# Designing a minibinder against HpaR

The target is HpaR, the homoprotocatechuate degradation operon regulator from Rhodospirillales: MNPENKFETNINRELRDFSRSLPMILLRTREIMMEKFRPNLRKYDLTDQQWRVLRALFDHGAKDLGELSDLCCILKPSITRIIRSMEKRDLVAKNADVSDNRRTIVSIMPRGEKLVVRIGPNSEKIYQEMTAAFGESELEDLYNKLDALEKKLGNREAT

The starting binder has 85 residues: SIEQRLIDVIRAARELSVYEFNRRWRDLALEYLLRNGADDDDDGDPALITAVELFRLRRYILQQRAAGKLDIEAAIDELRRIFAQ

The predicted pose of the binder on its target:
């Protein structure tokens, strides 16, 4: 440790080591996993965020922009731009809510549905490879721990 | 057959967790697509269209279950319609 770091160590003694930043560990792990999926998404001109939007709508049906922002973990200004880009490709459609014209409803279009289904087999192959590499029981245990962490830290019914 | 195995999943729909229902449905729908689908990116591929309809039915079943309105026999009838076309 150089003298400068030693001097600041008393003030920083309560700081967690960067290697123990759980948000950073989760981010790096997510990026390692996404590197396996990106070539398949790139084949169809999809970004990670566009894929999250398609999957949210595919799995859950039509959603307003706020619901999509929350489900996809994408900030509202970004989700608006992403939806506009995807609309140009006929992957999604925007409609005014019949009961409230100020509320925008986003739905997946047939072309978007076909992309999700077409990407499905290769996506599942990647999951099988990750499961084999990490271990089926180890991966299931990880799912359970991540779910428990999310519930304990957040609003359980909202997540 | 894949159709019959999906009927079995529908009959178990109230007892399966959402995760297990989705996993079984996904595996069967993607197996159908892999066995019957064209090798290219053909949006008119009948197997791709059928697989899309299977995933629409999956979503409908889960929505009906969540609303306490799931009718198992109606869901099976719709599944049979999808495979009969």
């Amino acid at each position: 440790m150089n003298p400068e770091n030693k001097f600041e160590t008393n003030i920083n003694r309560e700081l967690r080591d960067f290697s123990r930043s759980l948000p950073m560990i989760l981010l790096r792990t997510r990026e390692i996993m996404m590197e396996k999926f990106r070539p398949n998404l790139r084949k169809y001109d999809l970004t990670d965020q566009q894929w999250r939007v398609l999957r949210a709508l595919f799995d859950h049906g039509a959603k307003d922009l706020g619901e999509l922002s929350d489900l996809c973990c994408i900030l509202k200004p970004s989700i608006t731009r992403i939806i506009r880009s995807m609309e140009k490709r006929d992957l999604v459609a925007k409609n005014a809510d019949v009961s409230d014209n100020r509320r925008t409803i986003v739905s997946i279009m047939p072309r978007g549905e076909k992309l999700v289904v077409r990407i499905g087999p290769n996506s599942e192959k990647i999951y099988q490879e990750m499961t084999a590499a990490f271990g089926e029981s180890e991966l299931e245990d990880l799912y359970n721990k991540l779910d428990a962490l999310e519930k304990k830290l957040g609003n359980r019914e909202a997540t | 057959s894949i159709e019959q195995r999906l009927i079995d999943v529908i009959r178990a729909a109230r007892e399966l967790s959402v995760y297990e229902f989705n996993r079984r449905w996904r595996d069967l729908a993607l197996e159908y697509l892999l066995r019957n689908g064209a090798d290219d990116d053909d949006d008119g591929d009948p197997a791709l269209i059928t697989a899309v309809e299977l995933f629409r039915l999956r979503r409908y079943i889960l929505q009906q279950r969540a609303a306490g309105k799931l009718d198992i026999e109606a869901a099976i009838d719709e599944l049979r319609r999808i495979f009969a076309q």

The site is mostly helical. Target Val117, Gly120 and Pro121 form a nonpolar patch, flanked by acidic Glu113 and Glu124 and basic Lys114 and Arg118. Target Tyr44 and the stretch from Phe58 to Gly61 complete it. The binder meets this surface with helices 2 and 3 and the acidic loop between them.

All structures and binding effects here are model predictions, not experimental findings. Each step makes several substitutions, always in the binder, and is compared with the incumbent, the best design so far.

## The two contact helices

Step 1 makes Leu48Tyr, Val52Ala, Arg56Ile and Arg58Lys. The leucine and valine rest on target Lys114 and Val117, while the arginines pair with target Glu113 and Asp59, respectively. The predicted loss is large. No reliable complex emerges, perhaps because the packing is reshaped just as a salt bridge is removed.

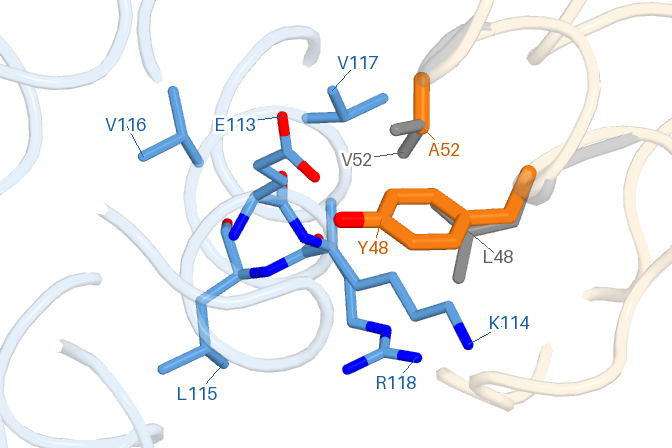
Leu48Tyr and Val52Ala overlaid on the earlier pose near target Lys114 and Val117, with old side chains gray, new ones orange and target residues blue. Dashes in these pictures mark polar contacts in a single prediction; the text goes by what most predictions agree on, which may be fewer bonds.

Step 2 combines Tyr19Pro, Arg26Gly, Leu30Pro and Leu48Thr. Tyr19 has no steady partner, Arg26 pairs with target Glu124, and the leucines cover the nonpolar patch. The variant underperforms severely in silico. Its placement is uncertain, and two prolines and a glycine probably destabilize helix 2.

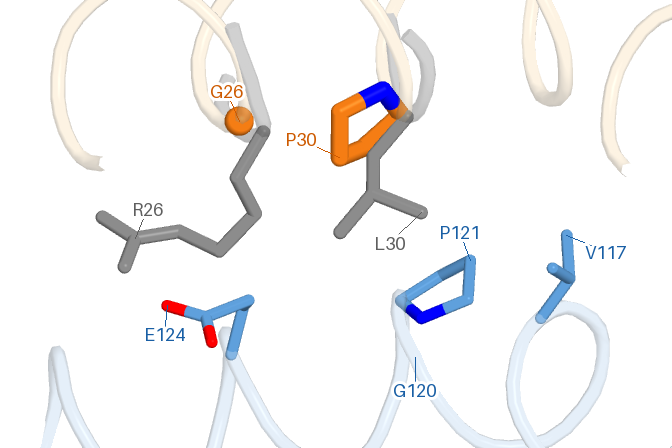
Leu30Pro and Arg26Gly overlaid on the earlier pose near target Pro121 and Glu124.

Step 3 brings Leu30Arg, Leu34Ile, Val52Ile and Arg56His. Both leucines touch target Pro121, and the other two residues meet target Glu113. The set is predicted to be very damaging, with no dependable pose. A charge at position 30 may suit the nonpolar surface poorly.

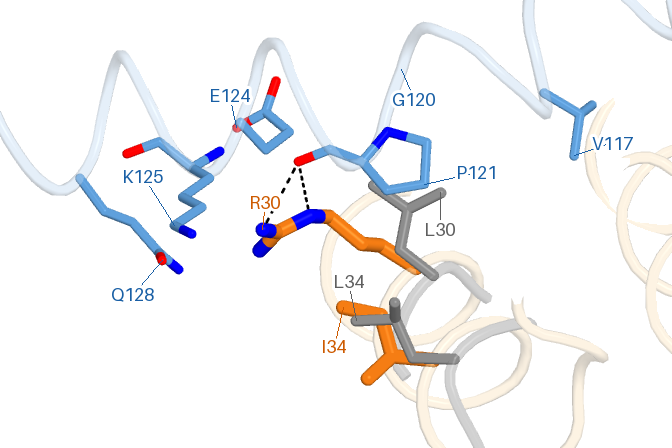
Leu30Arg and Leu34Ile near target Gly120, Pro121 and Glu124.

In step 4, Leu34Val and Leu48Gln alter contacts with target Pro121 and Val117, while Arg56Asn and Arg59Ala replace both partners of target Glu113. Arg59 also hydrogen-bonds to the backbone of target Phe58. A large predicted loss follows. The complex is unresolved, plausibly because both charge pairing and nonpolar area are sacrificed.

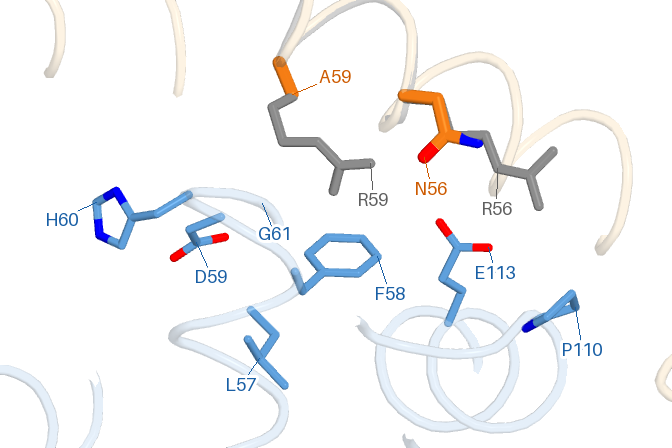
Arg59Ala and Arg56Asn overlaid on the earlier pose near target Phe58 and Glu113.

Step 5 tries Leu30Ile, Asp41His, Val52Thr and Arg56Tyr. Leu30 and Val52 pack on the patch, Asp41 bonds to target Tyr44 and Arg118, and Arg56 to target Glu113. This falls far below the incumbent in silico. No pose is trustworthy, though giving up two salt bridges is a possible cause.

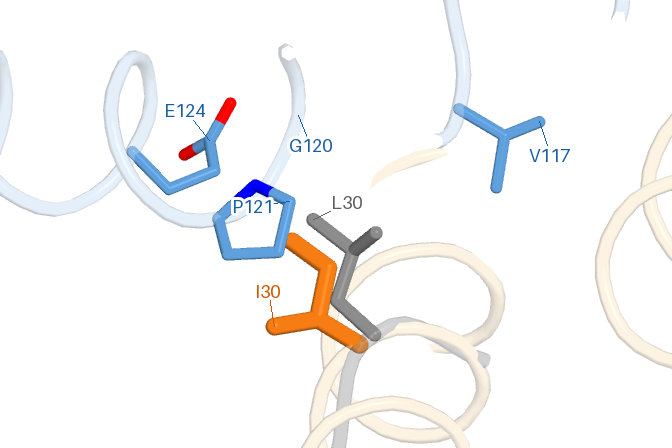
Leu30Ile overlaid on the earlier pose near target Gly120 and Pro121.

## The acidic loop and its flanking helices

Step 6 makes Leu33Phe, Asp42Ile and Leu48Thr. Both leucines pack on target Val117, and Asp42 grazes target Arg118. The changes are predicted to be strongly damaging. All three new residues contact target Arg118, and the loop gains salt bridges, but Thr48 leaves target Val117 and binder Asp41 leaves target Tyr44. The new contacts apparently do not replace the old.

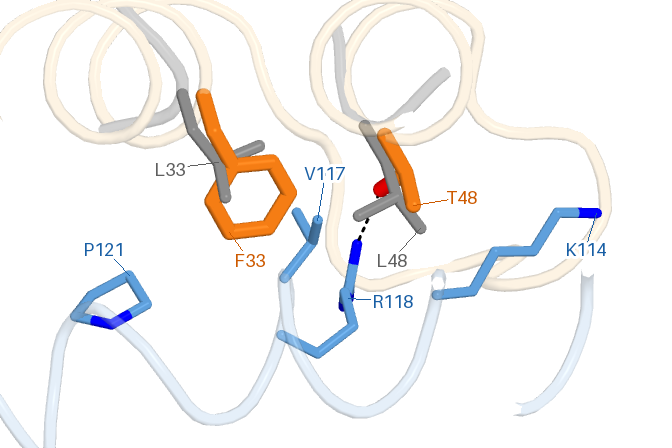
Leu48Thr and Leu33Phe near target Val117 and Arg118.

Step 7 joins Arg26Tyr, Leu33Phe, Asp42Gln and Ala51Leu. Arg26 pairs with target Glu124, Leu33 lies on the patch, and the other two make only glancing contacts. The result is a steep predicted loss, without a credible pose. The missing charge or crowding near target Val117 could be responsible.

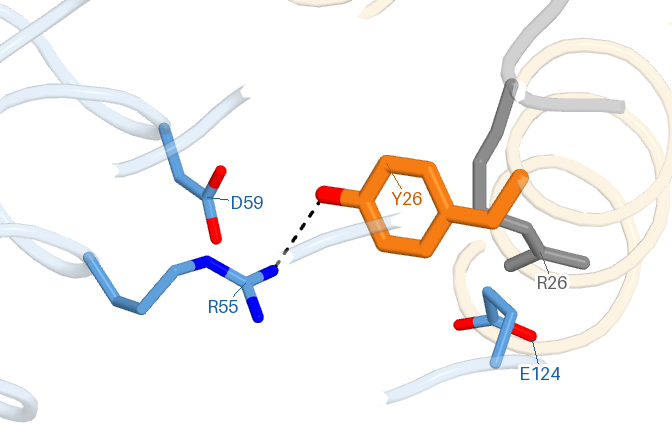
Arg26Tyr near target Arg55, Asp59 and Glu124.

Step 8 consists of Arg26Glu, Arg56Ile and Gln63His. The arginines pair with target Glu124 and Glu113, and Gln63 brushes target His60. In silico, the variant does far worse. It finds no convincing placement, consistent with two lost salt bridges and an acid facing an acid.

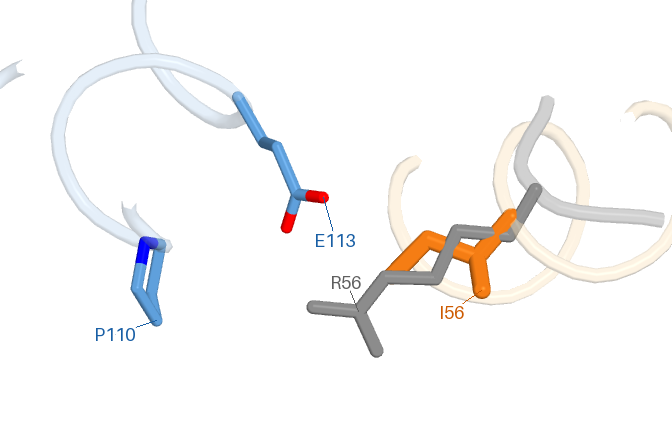
Arg56Ile near target Pro110 and Glu113.

Step 9 introduces Tyr19Lys, Asp43Trp and Arg59Ile. Tyr19 lacks steady contacts, Asp43 engages target Lys114 and Arg118, and Arg59 engages target Phe58 and Glu113. Heavy damage is predicted, and the arrangement is uncertain. Neither tryptophan nor isoleucine can supply the charge it replaces, which may explain the result.

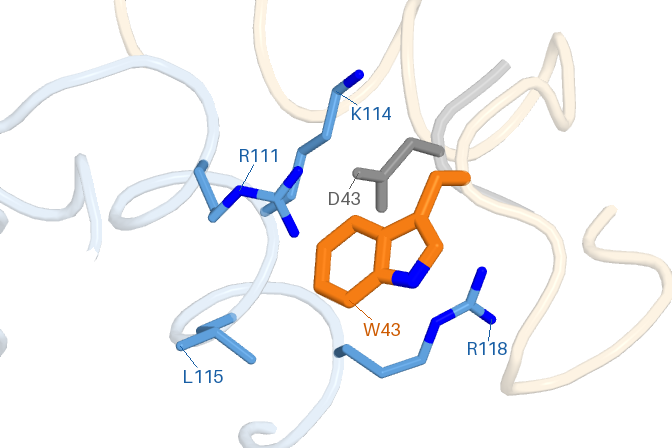
Asp43Trp near target Lys114 and Arg118.

Step 10 makes Arg26Met, Leu30Phe, Leu33Val and Arg58Leu. The leucines cover the patch, and the arginines pair with target Glu124 and Asp59. The design underperforms by a wide computed margin. Phe30 and Val33 retain their partners, so likelier causes are the two missing arginine salt bridges and binder Asp41 leaving target Tyr44.

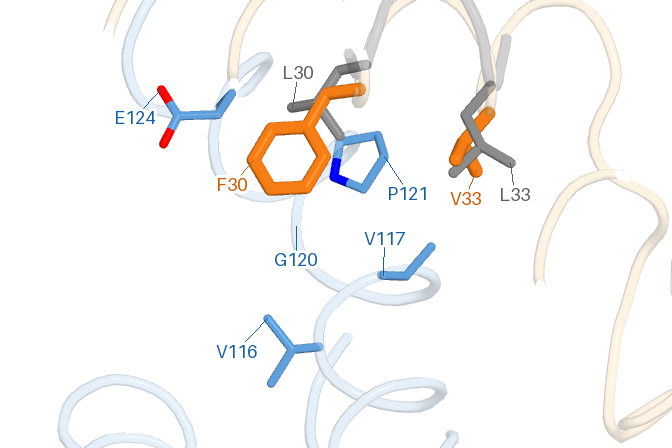
Leu30Phe and Leu33Val near target Val117, Gly120 and Pro121.

Step 11 combines Leu33Tyr, Gly37Lys and Asp41Glu. Leu33 packs on target Val117 and Pro121, Gly37 has no steady contact, and Asp41 bonds to target Tyr44 and Arg118. The set is predicted to be advantageous and becomes the incumbent. Tyr33 keeps both partners, and Lys37 finds none. Glu41 still hydrogen-bonds to target Tyr44 but shifts its salt bridge to target Lys43. Binder Asp42 and Leu48 now engage target Arg118, although Leu30 leaves target Glu124. The longer acid may seat the loop better, but its effect is not isolated.

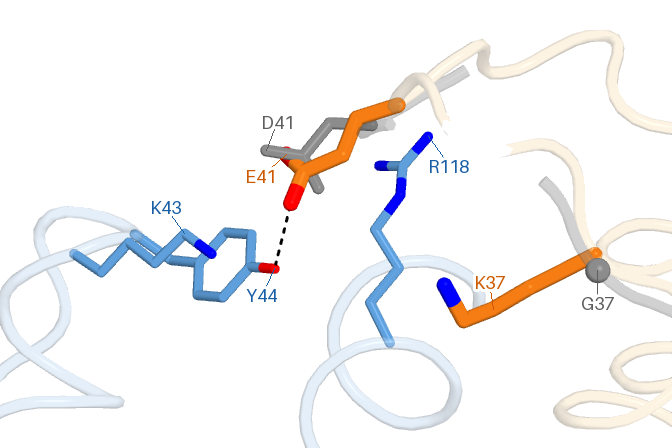
Asp41Glu and Gly37Lys near target Lys43, Tyr44 and Arg118.

## Helix 3 and the adjoining loop

Step 12 tries Ile49Val, Arg56His and Arg59Tyr. Ile49 skims target Lys114, Arg56 pairs with target Glu113, and Arg59 bonds to the backbone of target Phe58. The predicted loss is large. His56 offers only a hydrogen bond in place of the salt bridge, Tyr59 packs without the backbone bond, and binder Arg58 loses target Asp59. Rings seem to be poor replacements for these long, charged side chains.

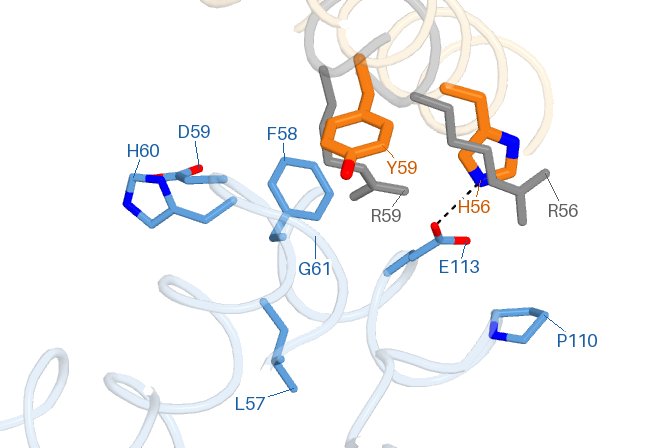
Arg59Tyr and Arg56His near target Phe58, His60 and Glu113.

Step 13 makes Leu34Phe, Arg56Asn and Arg58Tyr, at residues touching target Pro121, Glu113 and Asp59, respectively. It underperforms badly in silico. The model cannot place it with confidence, possibly because two more charge pairs are forfeited.

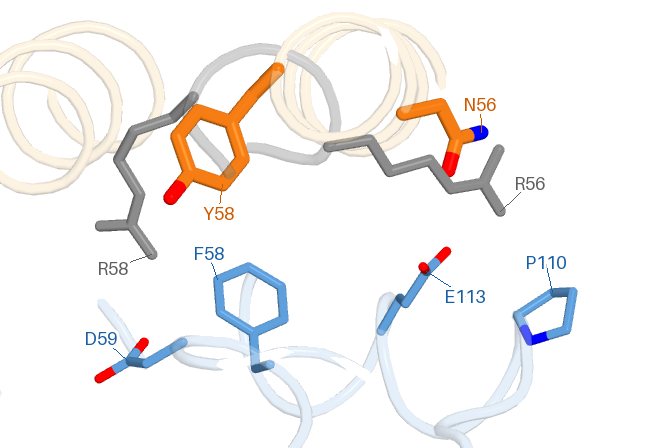
Arg56Asn and Arg58Tyr near target Asp59 and Glu113.

Step 14 brings Tyr33Leu, Asp43Glu and Leu48Tyr. Tyr33 lies on the patch, while Asp43 and Leu48 both meet target Lys114 and Arg118. The combination is predicted to be highly damaging. Leu33 and Glu43 make only faint contact, Tyr48 loses target Lys114, and binder Glu41 releases target Lys43 and Tyr44. The loop appears displaced despite its unchanged charge.

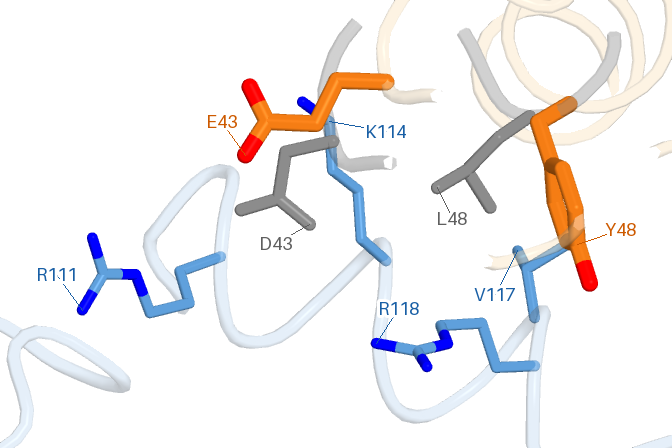
Leu48Tyr and Asp43Glu near target Lys114, Val117 and Arg118.

## Helix 2 and the polar rim

Step 15 combines Asn22Met, Leu30Phe, Asp40Thr and Asp42Ser. Asn22 and Asp40 have no steady partners, Leu30 packs on target Gly120 and Pro121, and the backbone of Asp42 bonds to target Arg118. The variant outperforms the incumbent in silico and replaces it. Met22 packs on target Asp59, and Phe30 extends to target Glu124. Ser42 preserves the backbone bond, Thr40 stays free, and binder Tyr33 loses target Pro121. Broader packing may help, since glycine leaves room for a ring. Leu30Phe also appeared in step 10, so it cannot guarantee a gain.

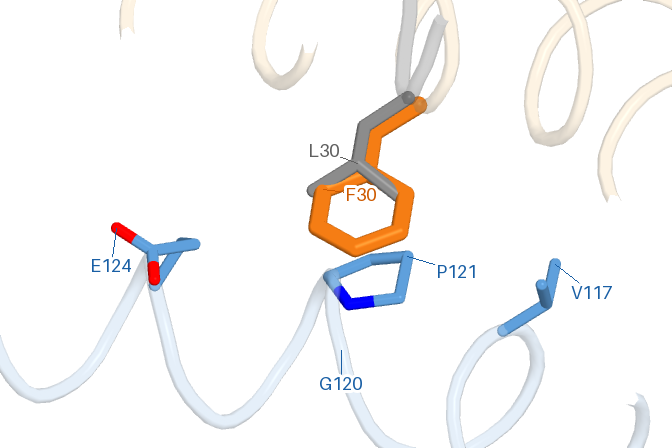
Leu30Phe near target Gly120, Pro121 and Glu124.

Step 16 makes Arg26Glu, Leu48Met and Arg59Ser. The arginines pair with target Glu124 and Glu113, and Leu48 sits against target Lys114, Val117 and Arg118. A large predicted loss results, with no reliable pose. As in step 8, lost salt bridges and repulsion at position 26 are plausible causes.

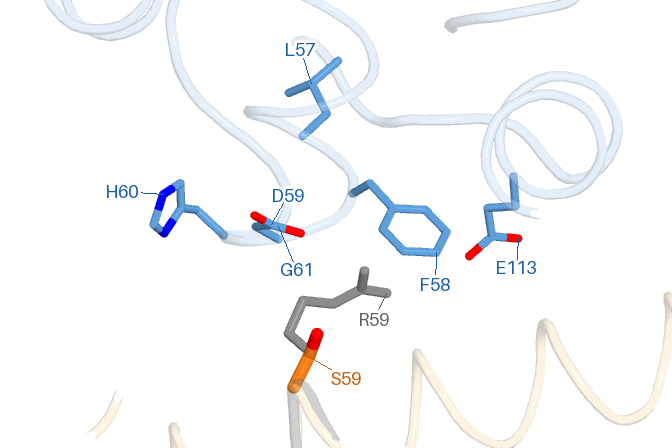
Arg59Ser overlaid on the earlier pose near target Phe58, His60 and Glu113.

Step 17 introduces Arg26Tyr, Arg56Gly and Arg58Trp, replacing the partners of target Glu124, Glu113 and Asp59. The prediction is severe damage. Tyr26 turns toward target Phe58 and Asp59, Trp58 packs on target Asp59, and Gly56 makes no steady contact. Binder Val52 also leaves target Val117. The aromatic contacts seem unable to compensate for three salt bridges.

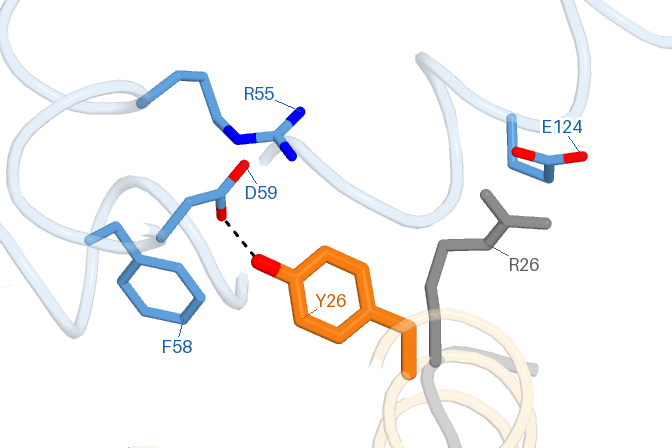
Arg26Tyr near target Phe58, Asp59 and Glu124.

Step 18 tries Arg26Met, Ser42His, Arg56Thr and Arg59Gln. The arginines pair with target Glu124 and Glu113, and the backbone of Ser42 bonds to target Arg118. This variant greatly underperforms in silico. His42 keeps that bond, but Met26 and Gln59 only brush the target and Thr56 disengages. Binder Val52 again leaves target Val117. The missing positive charges are the likeliest explanation.

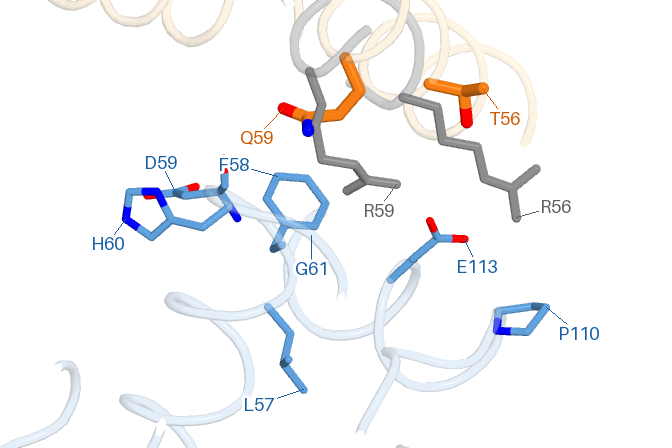
Arg59Gln and Arg56Thr near target Phe58, His60 and Glu113.

## The resulting interface

The best design comes from step 15 and carries Asn22Met, Leu30Phe, Leu33Tyr, Gly37Lys, Asp40Thr, Asp41Glu and Asp42Ser. Its interface is confidently modelled, and its predicted gain over the start is large.

Its sequence is: SIEQRLIDVIRAARELSVYEFMRRWRDLAFEYYLRNKADTESDGDPALITAVELFRLRRYILQQRAAGKLDIEAAIDELRRIFAQ

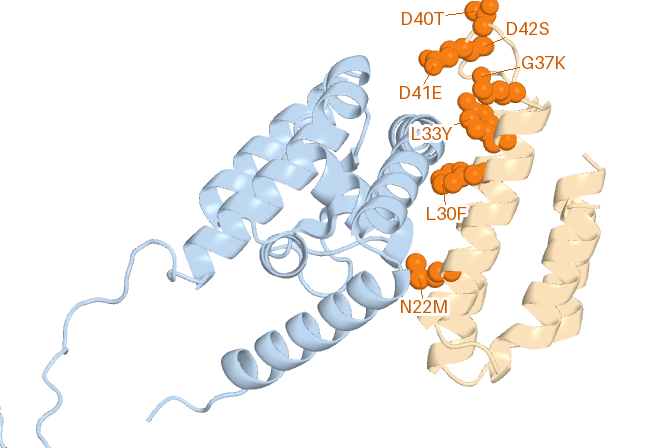
The final complex, with the target pale blue, the binder pale orange and side chains that differ from the start as orange spheres.

The predictions favor a nonpolar center with matched charges around it, although no substitution was tested alone. Binder Phe30 and Leu34 cover target Pro121, while Tyr33, Leu48, Val52 and Phe55 gather on target Val117. Rings fit at positions 30 and 33, whereas every variant replacing Leu34, Leu48 or Val52 fares much worse. At the edge, binder Met22 adds packing on target Asp59.

In the binder's loop, the models favor Glu41 reaching target Tyr44 and the short Asp43 engaging target Lys114 and Arg118. Position 42 bonds through its backbone and does not appear to need a charge.

On the rim, they favor binder Arg26 facing target Glu124, Arg56 and Arg59 facing target Glu113, and Arg58 facing target Asp59. Every variant replacing one of these arginines shows a large predicted loss. The predictions argue against trading those charges for neutral or acidic side chains, putting proline in helix 2, and pulling the loop away from target Tyr44.